# Nanobody variants against a superoxide dismutase family protein

## The starting design

The starting design was a nanobody (VHH) modelled against a superoxide dismutase family protein from Polymorphobacter multimanifer.

Target sequence: MRALLPLLLVLSGCAADRATSLGKVGGEAPRLVLTTPLVATNGATIGEAVLTEVASVDRIFIRAKGLPAGRHPVTIHAVARCSGDGFADAGAELPGVLPPIEAESDGRADLFADLPAPRLRGAADARLDADGMALIVRVAGQPIGCAAFRAR

Starting nanobody: EVQLVESGGGLVQAGGFLRLSCELRGSTSSTTAAAWFRQAPGKEREFVAGMFGITIAAEFVKGRFTISRDNAKSTVYLQMSSLKPEDTAIYFCARGKEDDYFSYDEDDLYWGRGTQVTVSS

Modelled complex:
């Protein structure tokens, strides 16, 4: 399934924010942008995850809905696959510490962070090599969301 | 055959506004990744803003530009406000050939021919 942006049609000079996506992130200009849905264990889309490559760093953006208020861990996994019990097919957790995704009382949650080494591309150990990568969001120890970035 | 057609450029005084349009014609596949780049004389092309599930904007934009789209017209817009002379450039639209992937370094983008924006002091 192709990832679709949840965009609203703007037909007659209306404000642009009604047709655009979920947020703005400044900083260095990206040379690579990958986007994929964040899916729940039942396959429903609960958000989006975006990876960007800039000259000096790689970055991750996650936006989700329906999370309980608080800080929730996000982990990096070896395989771009969000199937299996508890997203087990995403494979082993890889090194690299991400800050938690932070959810507000209304369930909206955001994470914006630098992606730790290795880089997305350009090295023998690049993350977007043969198996891609996945991100898993956990609430109270339970995997509840997964985003898969296929190899490129 | 796929074409991206930019329009809406022109001459405007500092502090003014413009809306650029980028229409995708002839596409046989859906694509949602879209971005605007600009190139001033003697400079390299630089990223301005894009929509990739979320909106990403260059730091120099600082909220002055808004990106949106109209799916019925296969068109992406860049609404520019508080324009400055340093915004003078040719503005290019780029659309990803795949929904979930956008790479400036690879031949995976459709590019428009560009539209000139000139901001006078």
């Amino acid at each position: 399934m192709r990832a679709l942006l949840p965009l609203l049609l703007v037909l007659s000079g209306c404000a642009a924010d009604r047709a655009t996506s979920l947020g703005k992130v400044g900083g260095e200009a990206p040379r690579l942008v990958l986007t994929t849905p964040l899916v729940a264990t039942n396959g429903a889309t609960i958000g989006e995850a975006v990876l960007t490559e800039v000259a000096s760093v790689d970055r991750i953006f996650i936006r989700a809905k329906g999370l309980p208020a608080g800080r929730h861990p996000v982990t990096i996994h070896a395989v771009a696959r969000c199937s299996g019990d508890g997203f087990a097919d995403a494979g082993a957790e890889l090194p690299g510490v991400l800050p938690p995704i932070e959810a507000e009382s209304d369930g909206r949650a955001d994470l914006f962070a630098d992606l730790p080494a290795p880089r997305l591309r350009g090295a023998a150990d690049a993350r977007l090599d043969a198996d891609g990568m996945a991100l898993i969001v956990r609430v109270a120890g339970q995997p509840i969301g997964c985003a898969a970035f296929r190899a490129r | 055959e796929v074409q991206l057609v930019e329009s809406g450029g022109g001459l405007v005084q500092a502090g003014g506004f413009l809306r650029l349009s980028c229409e995708l014609r002839g596409s046989t596949s859906s694509t949602t990744a879209a971005a605007w780049f600009r190139q001033a004389p003697g400079k390299e092309r630089e990223f301005v803003a894009g929509m990739f599930g979320i909106t990403i904007a260059a730091e120099f934009v600082k909220g002055r530009f808004t990106i949106s789209r109209d799916n019925a017209k296969s068109t992406v817009y860049l609404q520019m406000s508080s324009l400055k002379p340093e915004d003078t450039a040719i503005y290019f639209c780029a659309r990803g050939k795949e929904d979930d992937y956008f790479s400036y370094d690879e031949d995976d983008l459709y590019w428009g021919r560009g539209t000139q924006v000139t901001v006078s002091s």

All structures here were predicted, and every binding outcome was computed from their interfaces rather than measured. Residues are numbered sequentially along each chain, not by an antibody scheme.

The binder's CDR3 ran alongside a target strand, with D100, F102 and Y104 making backbone hydrogen bonds to target T35, V33 and R31. Binder Y101 rested against target L32, L34 and R152. Binder E98 and D100 formed salt bridges with target R150 and R152, and binder D105 with target R31 and R121.

In CDR2, F52 covered target V33, I54 met target V50 and F61, and E59 paired with the backbone of target G27. Framework F47 lay over target A29 and P30. Each variant was built on and compared with the template, the best design up to that point.

## F52L, T55I and I56Y

Together, the CDR2 changes F52L, T55I and I56Y were predicted to be neutral. Binder L52 touched target V33, L34 and T35 but lacked the old hydrogen bond to T35. Position 55 stayed peripheral, while Y56 settled against target P30 and V33, making firmer contact than the isoleucine had. The binder repositioned with no net benefit, and the template was retained.

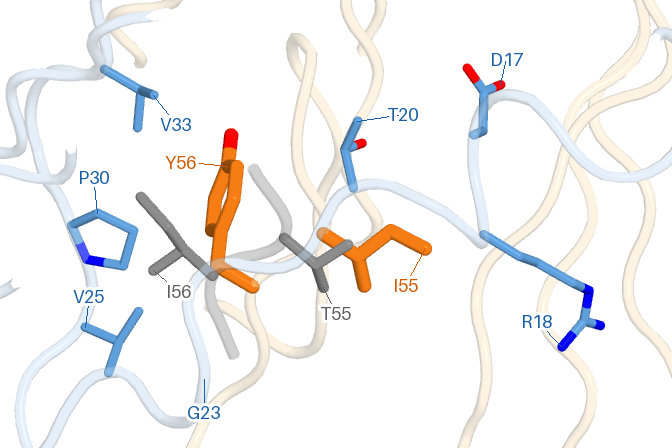
I56Y and T55I near target T20, V25, P30 and V33, with old side chains in gray, new ones in orange and target residues in blue. Only one of the repeated predictions is pictured each time, with dashes for its possible hydrogen bonds; the description keeps to bonds found in a majority of the models.

## D100G

Predicted affinity increased greatly with D100G in CDR3. Glycine kept the backbone hydrogen bond to target T35 but gave up the aspartate's packing there and its salt bridges to target R150 and R152. Binder E98 also lost R150 as the complex adjusted. These losses do not explain the gain, though glycine's conformational freedom may have helped the loop fit the strand. This variant became the template.

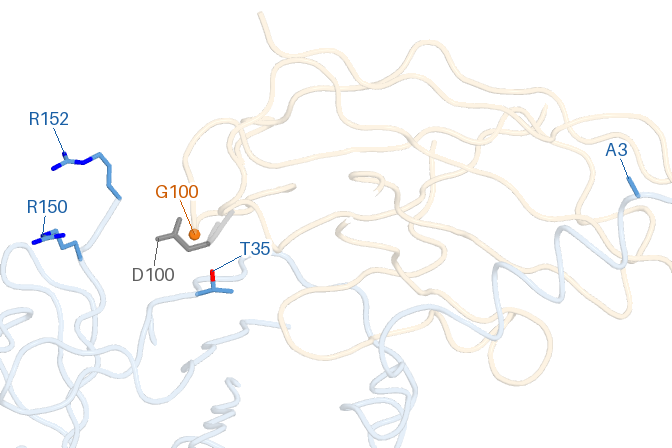
D100G beside target T35, R150 and R152.

## I54L

I54L in CDR2 was predicted to be tolerated, with no clear gain. Isoleucine had contacted target L22 and F61; leucine, with the binder reseated, contacted V50 and F61. This hydrophobic patch apparently accepted either isomer. The change was not kept.

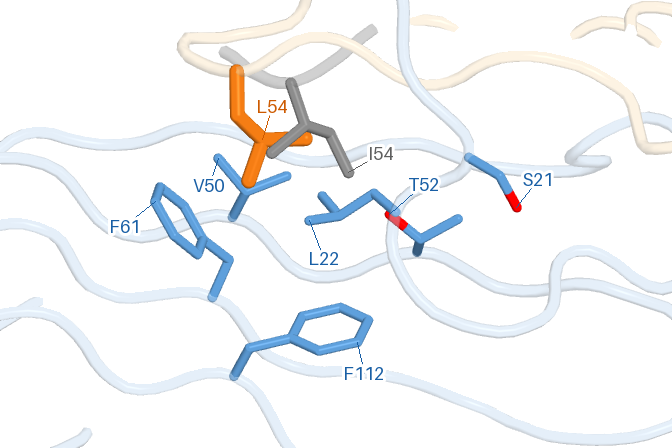
I54L among target L22, V50 and F61.

## T55H, A57Q and D105Y

The variant carrying T55H, A57Q and D105Y was predicted to bind more weakly. In CDR2, H55 merely leaned on target D17, losing threonine's hydrogen bond to it and contacts with target R18 and A19. Q57 only grazed the target. In CDR3, Y105 stayed against target R31 but lost the salt bridge to target R121. The lost polar contacts may have outweighed a new hydrogen bond from binder S103 to the R31 backbone. The template stood.

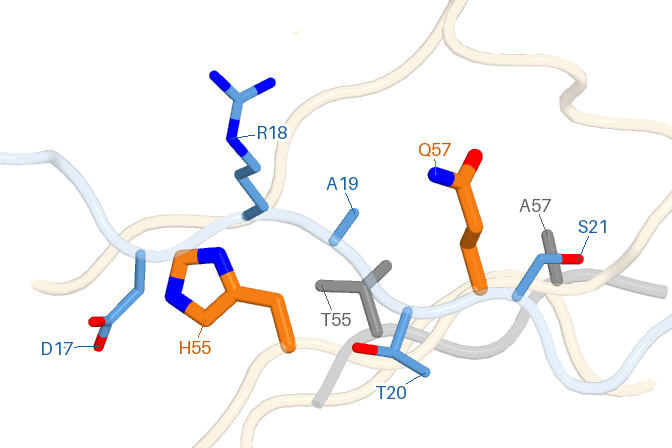
T55H and A57Q near target D17, R18 and A19.

## F52L and Y104D

Pairing F52L with Y104D was computed to be strongly favorable. Binder L52 kept target V33 and added P30 and a hydrogen bond to T35. D104 preserved the backbone pairing with target R31 and also lay against that residue, where a negative charge plausibly suits the arginine, although no salt bridge appeared.

In the new orientation, binder E59 paired with target G27 again. Binder D105 left its target partners, losing a salt bridge but also escaping the like charge of E53. Neither change could be credited alone, and both entered the template.

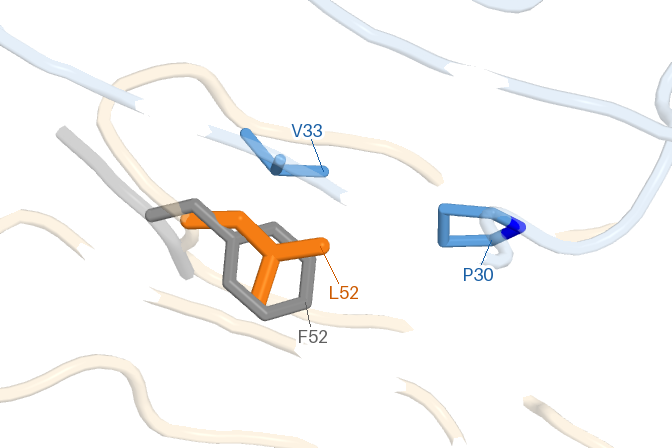
F52L beside target P30 and V33, with the old binder laid onto the new pose.

## I54L, I56F and F102Y

With I54L, I56F and F102Y, the design was predicted to bind more tightly. Binder I56 had touched only target P30, whereas F56 spread across V25, P30, V33 and T52. L54 held target V50 and F61 but released L22, and Y102 reproduced the phenylalanine's contacts with target P30 and V33. As the binder resettled, its G53 backbone hydrogen-bonded to target R63.

The ring's broader coverage of a largely nonpolar surface was a likely contributor, though it was not tested alone. All three changes were carried forward.

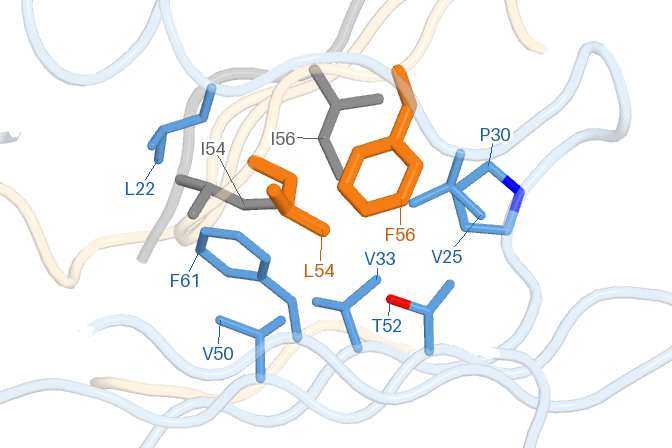
I54L and I56F against target V25, P30, V33, V50, T52 and F61.

## L52F and D104T

L52F combined with D104T was predicted to be highly damaging. Binder F52 contacted target P30 and V33 and hydrogen-bonded to T35, but the binder moved and its G53 lost target R63. T104 kept the backbone bond to target R31 without aspartate's packing or charge. Binder D105 regained its salt bridge to target R121, evidently too little to compensate. The template kept L52 and D104.

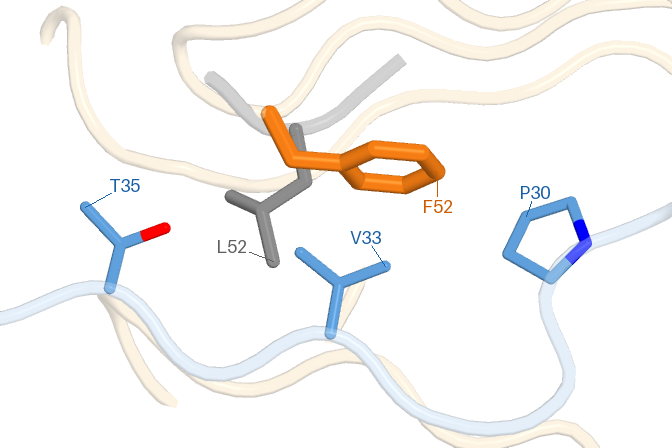
L52F next to target P30, V33 and T35.

## F56Y and A57L

Predicted affinity was essentially unchanged by F56Y and A57L. Binder Y56 retained target P30, V33 and T52, traded V25 for L22, and added a hydrogen bond to T52. L57, like the alanine, only brushed the target loop. The site seemed to accommodate either ring, and neither change was adopted.

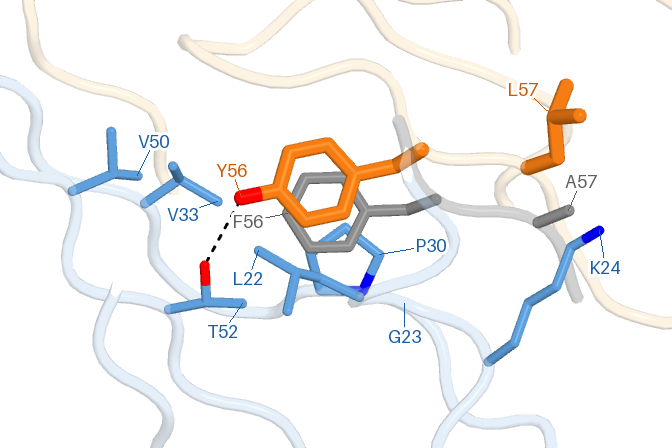
F56Y and A57L near target L22, G23, K24, P30, V33 and T52.

## G53K, D99E and D104Y

The set G53K, D99E and D104Y was computed to be unfavorable. Binder K53 replaced glycine's bond to target R63 with a backbone bond to L22, a salt bridge to E48 and packing that extended to T35 and V50. E99 had no lasting contact, and Y104 kept only the backbone bond to target R31. Losing D104 or crowding position 53 may have offset the added contacts. The template was unchanged.

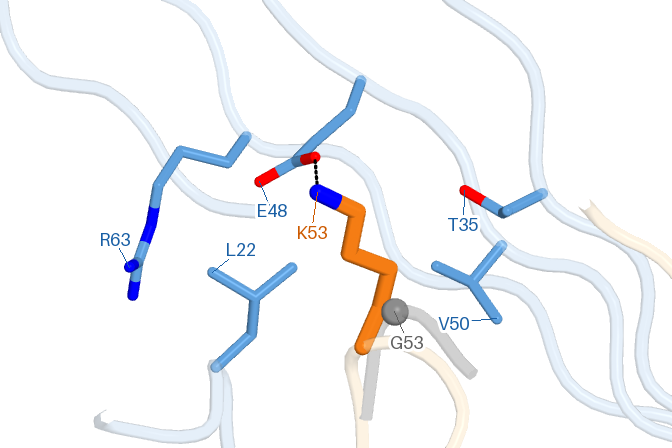
G53K among target L22, T35, E48, V50 and R63.

## T55A and Y101L

Predicted affinity decreased sharply with T55A and Y101L. Position 55 was marginal before and after. Binder Y101 had spanned target L32, L34 and R152, while leucine reached only L34. The binder also slid, separating its L54 from target V50 and its F56 from target T52. This suggested that the aromatic ring was an anchor, and the variant was dropped.

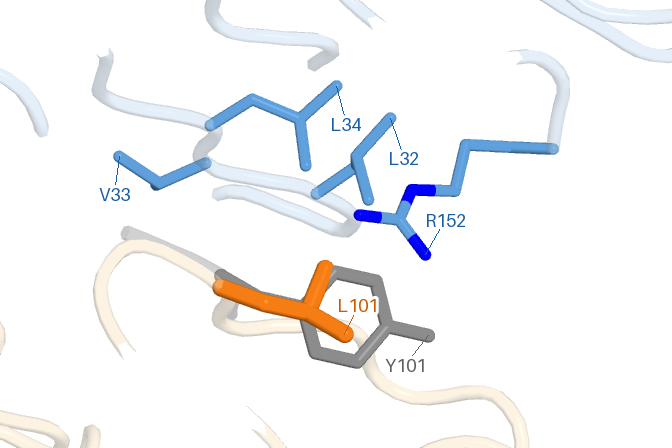
Y101L beside target L32, L34 and R152.

## A58L, Y101D and D104W

A58L, Y101D and D104W were together predicted to be severely deleterious. The complex could not be modelled reliably, so the new contacts were unknown. In the template, A58 had skimmed target G27, Y101 had covered target L32 and L34, and D104 had adjoined target R31. Placing a charge against the leucines was one plausible cause. None was kept.

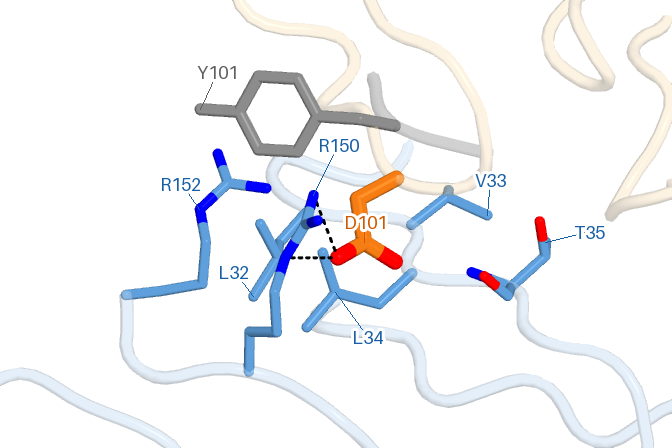
Y101D with target L32, L34, R150 and R152.

## G100W, Y101D and Y102W

The CDR3 variant G100W, Y101D and Y102W was predicted to bind far more weakly. Again, no trustworthy binding arrangement emerged. The original residues had followed the target strand from V33 to T35, so added bulk and the loss of the central tyrosine may have disrupted that fit. The template remained.

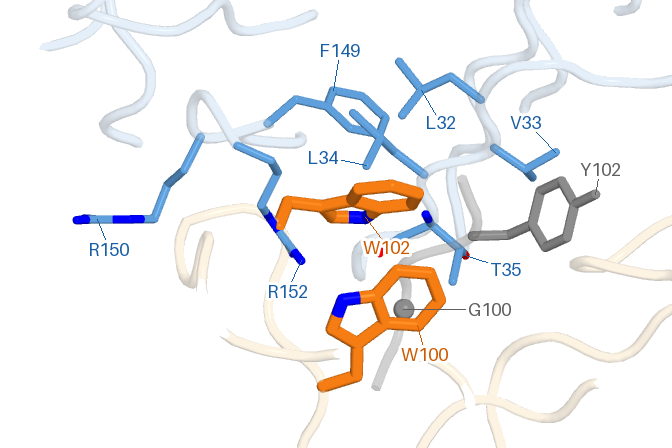
G100W and Y102W near target L32, V33, L34 and T35, with the variant laid onto the earlier design's pose.

## F56E

F56E was computed to be very unfavorable. Binder F56 had covered target V25, P30, V33 and T52, whereas glutamate found no stable partner. The binder reoriented, and its G53 lost target R63. This single change showed the position's importance in the model, probably because a carboxylate suits that nonpolar surface poorly. F56 stayed.

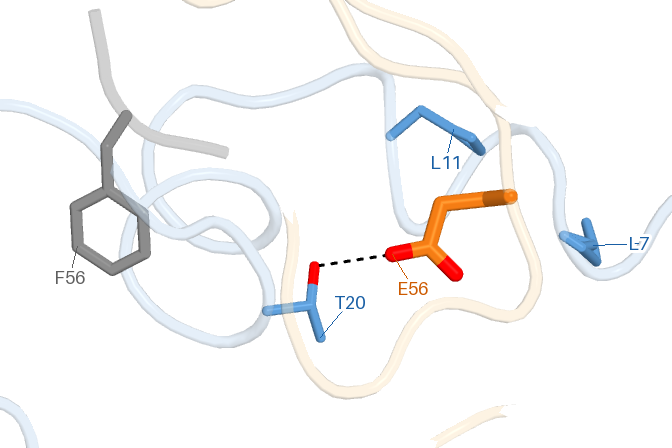
F56E with target L7, L11 and T20, the old binder laid onto the new pose.

## G100S and D104N

G100S with D104N was predicted to be strongly damaging. Binder S100 kept the backbone bond to target T35 and added packing, while N104 retained both of aspartate's interactions with target R31. The binder moved, but these contacts did not explain the decline. Lost flexibility or lost charge could have been responsible. Both changes were discarded.

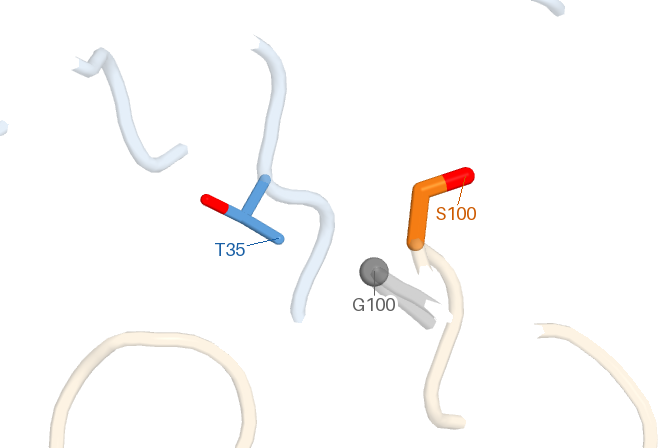
G100S beside target T35.

## F56Y, Y101N and D104N

For F56Y, Y101N and D104N, predicted affinity fell steeply. Binder Y56 hydrogen-bonded to target T52 but lost V25 and V33. N101 kept target L34 and bonded to the T35 backbone, yet lost L32 and R152. N104 preserved the contacts with target R31, while CDR2 lost target R63 and V50 as the binder moved. Since Y56 had been tolerated earlier, the asparagines were the likelier cause. The template was retained.

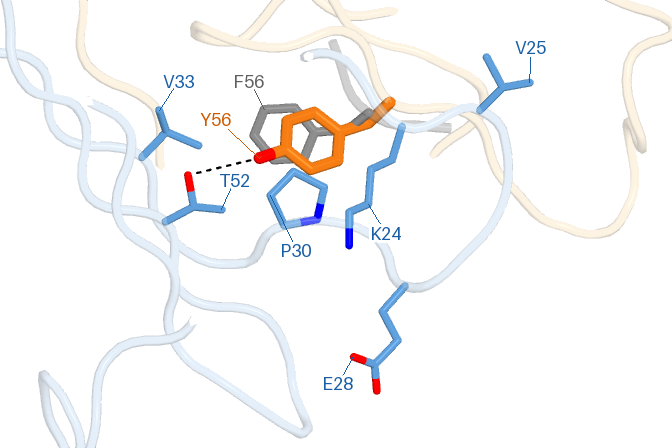
F56Y near target V25, P30, V33 and T52.

## The best design

The best design carried F52L, I54L, I56F, D100G, F102Y and Y104D. Its interface was modelled with confidence, and it was predicted to bind far more tightly than the start.

Final nanobody: EVQLVESGGGLVQAGGFLRLSCELRGSTSSTTAAAWFRQAPGKEREFVAGMLGLTFAAEFVKGRFTISRDNAKSTVYLQMSSLKPEDTAIYFCARGKEDGYYSDDEDDLYWGRGTQVTVSS

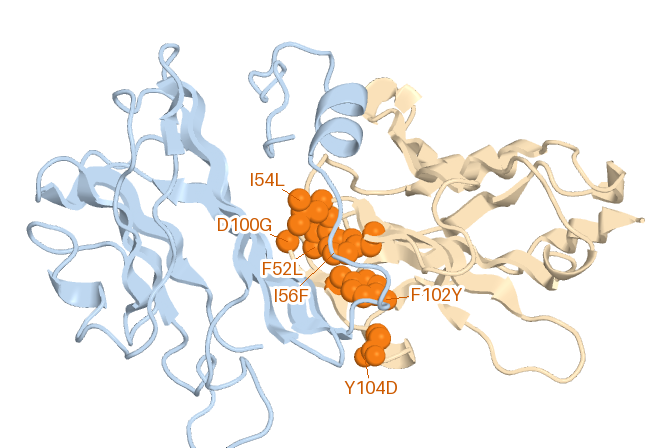
The whole final complex, with the target in pale blue, the binder in pale orange and side chains that differ from the start as orange spheres.

## What this target wants from a binder

The predictions favored a CDR3 whose backbone paired with target T35, V33 and R31 through positions 100, 102 and 104. They preferred glycine at 100, tyrosine at 101 against target L32, L34 and R152, and phenylalanine or tyrosine at 102. Aspartate was favored at 104, although that position was never changed alone.

In CDR2, they favored leucine at 52 over target V33, leucine or isoleucine at 54 against target F61, and an aromatic ring at 56 over target P30, V33 and T52. Binder F47, G53, E59 and E98 supplied supporting contacts.

The models argued against glutamate at 56 and aspartate at 100. Every variant that replaced G100, Y101 or D104 also fared worse, though always alongside other changes. Overall, the predictions favored backbone pairing and well-fitted hydrophobic side chains over additional salt bridges.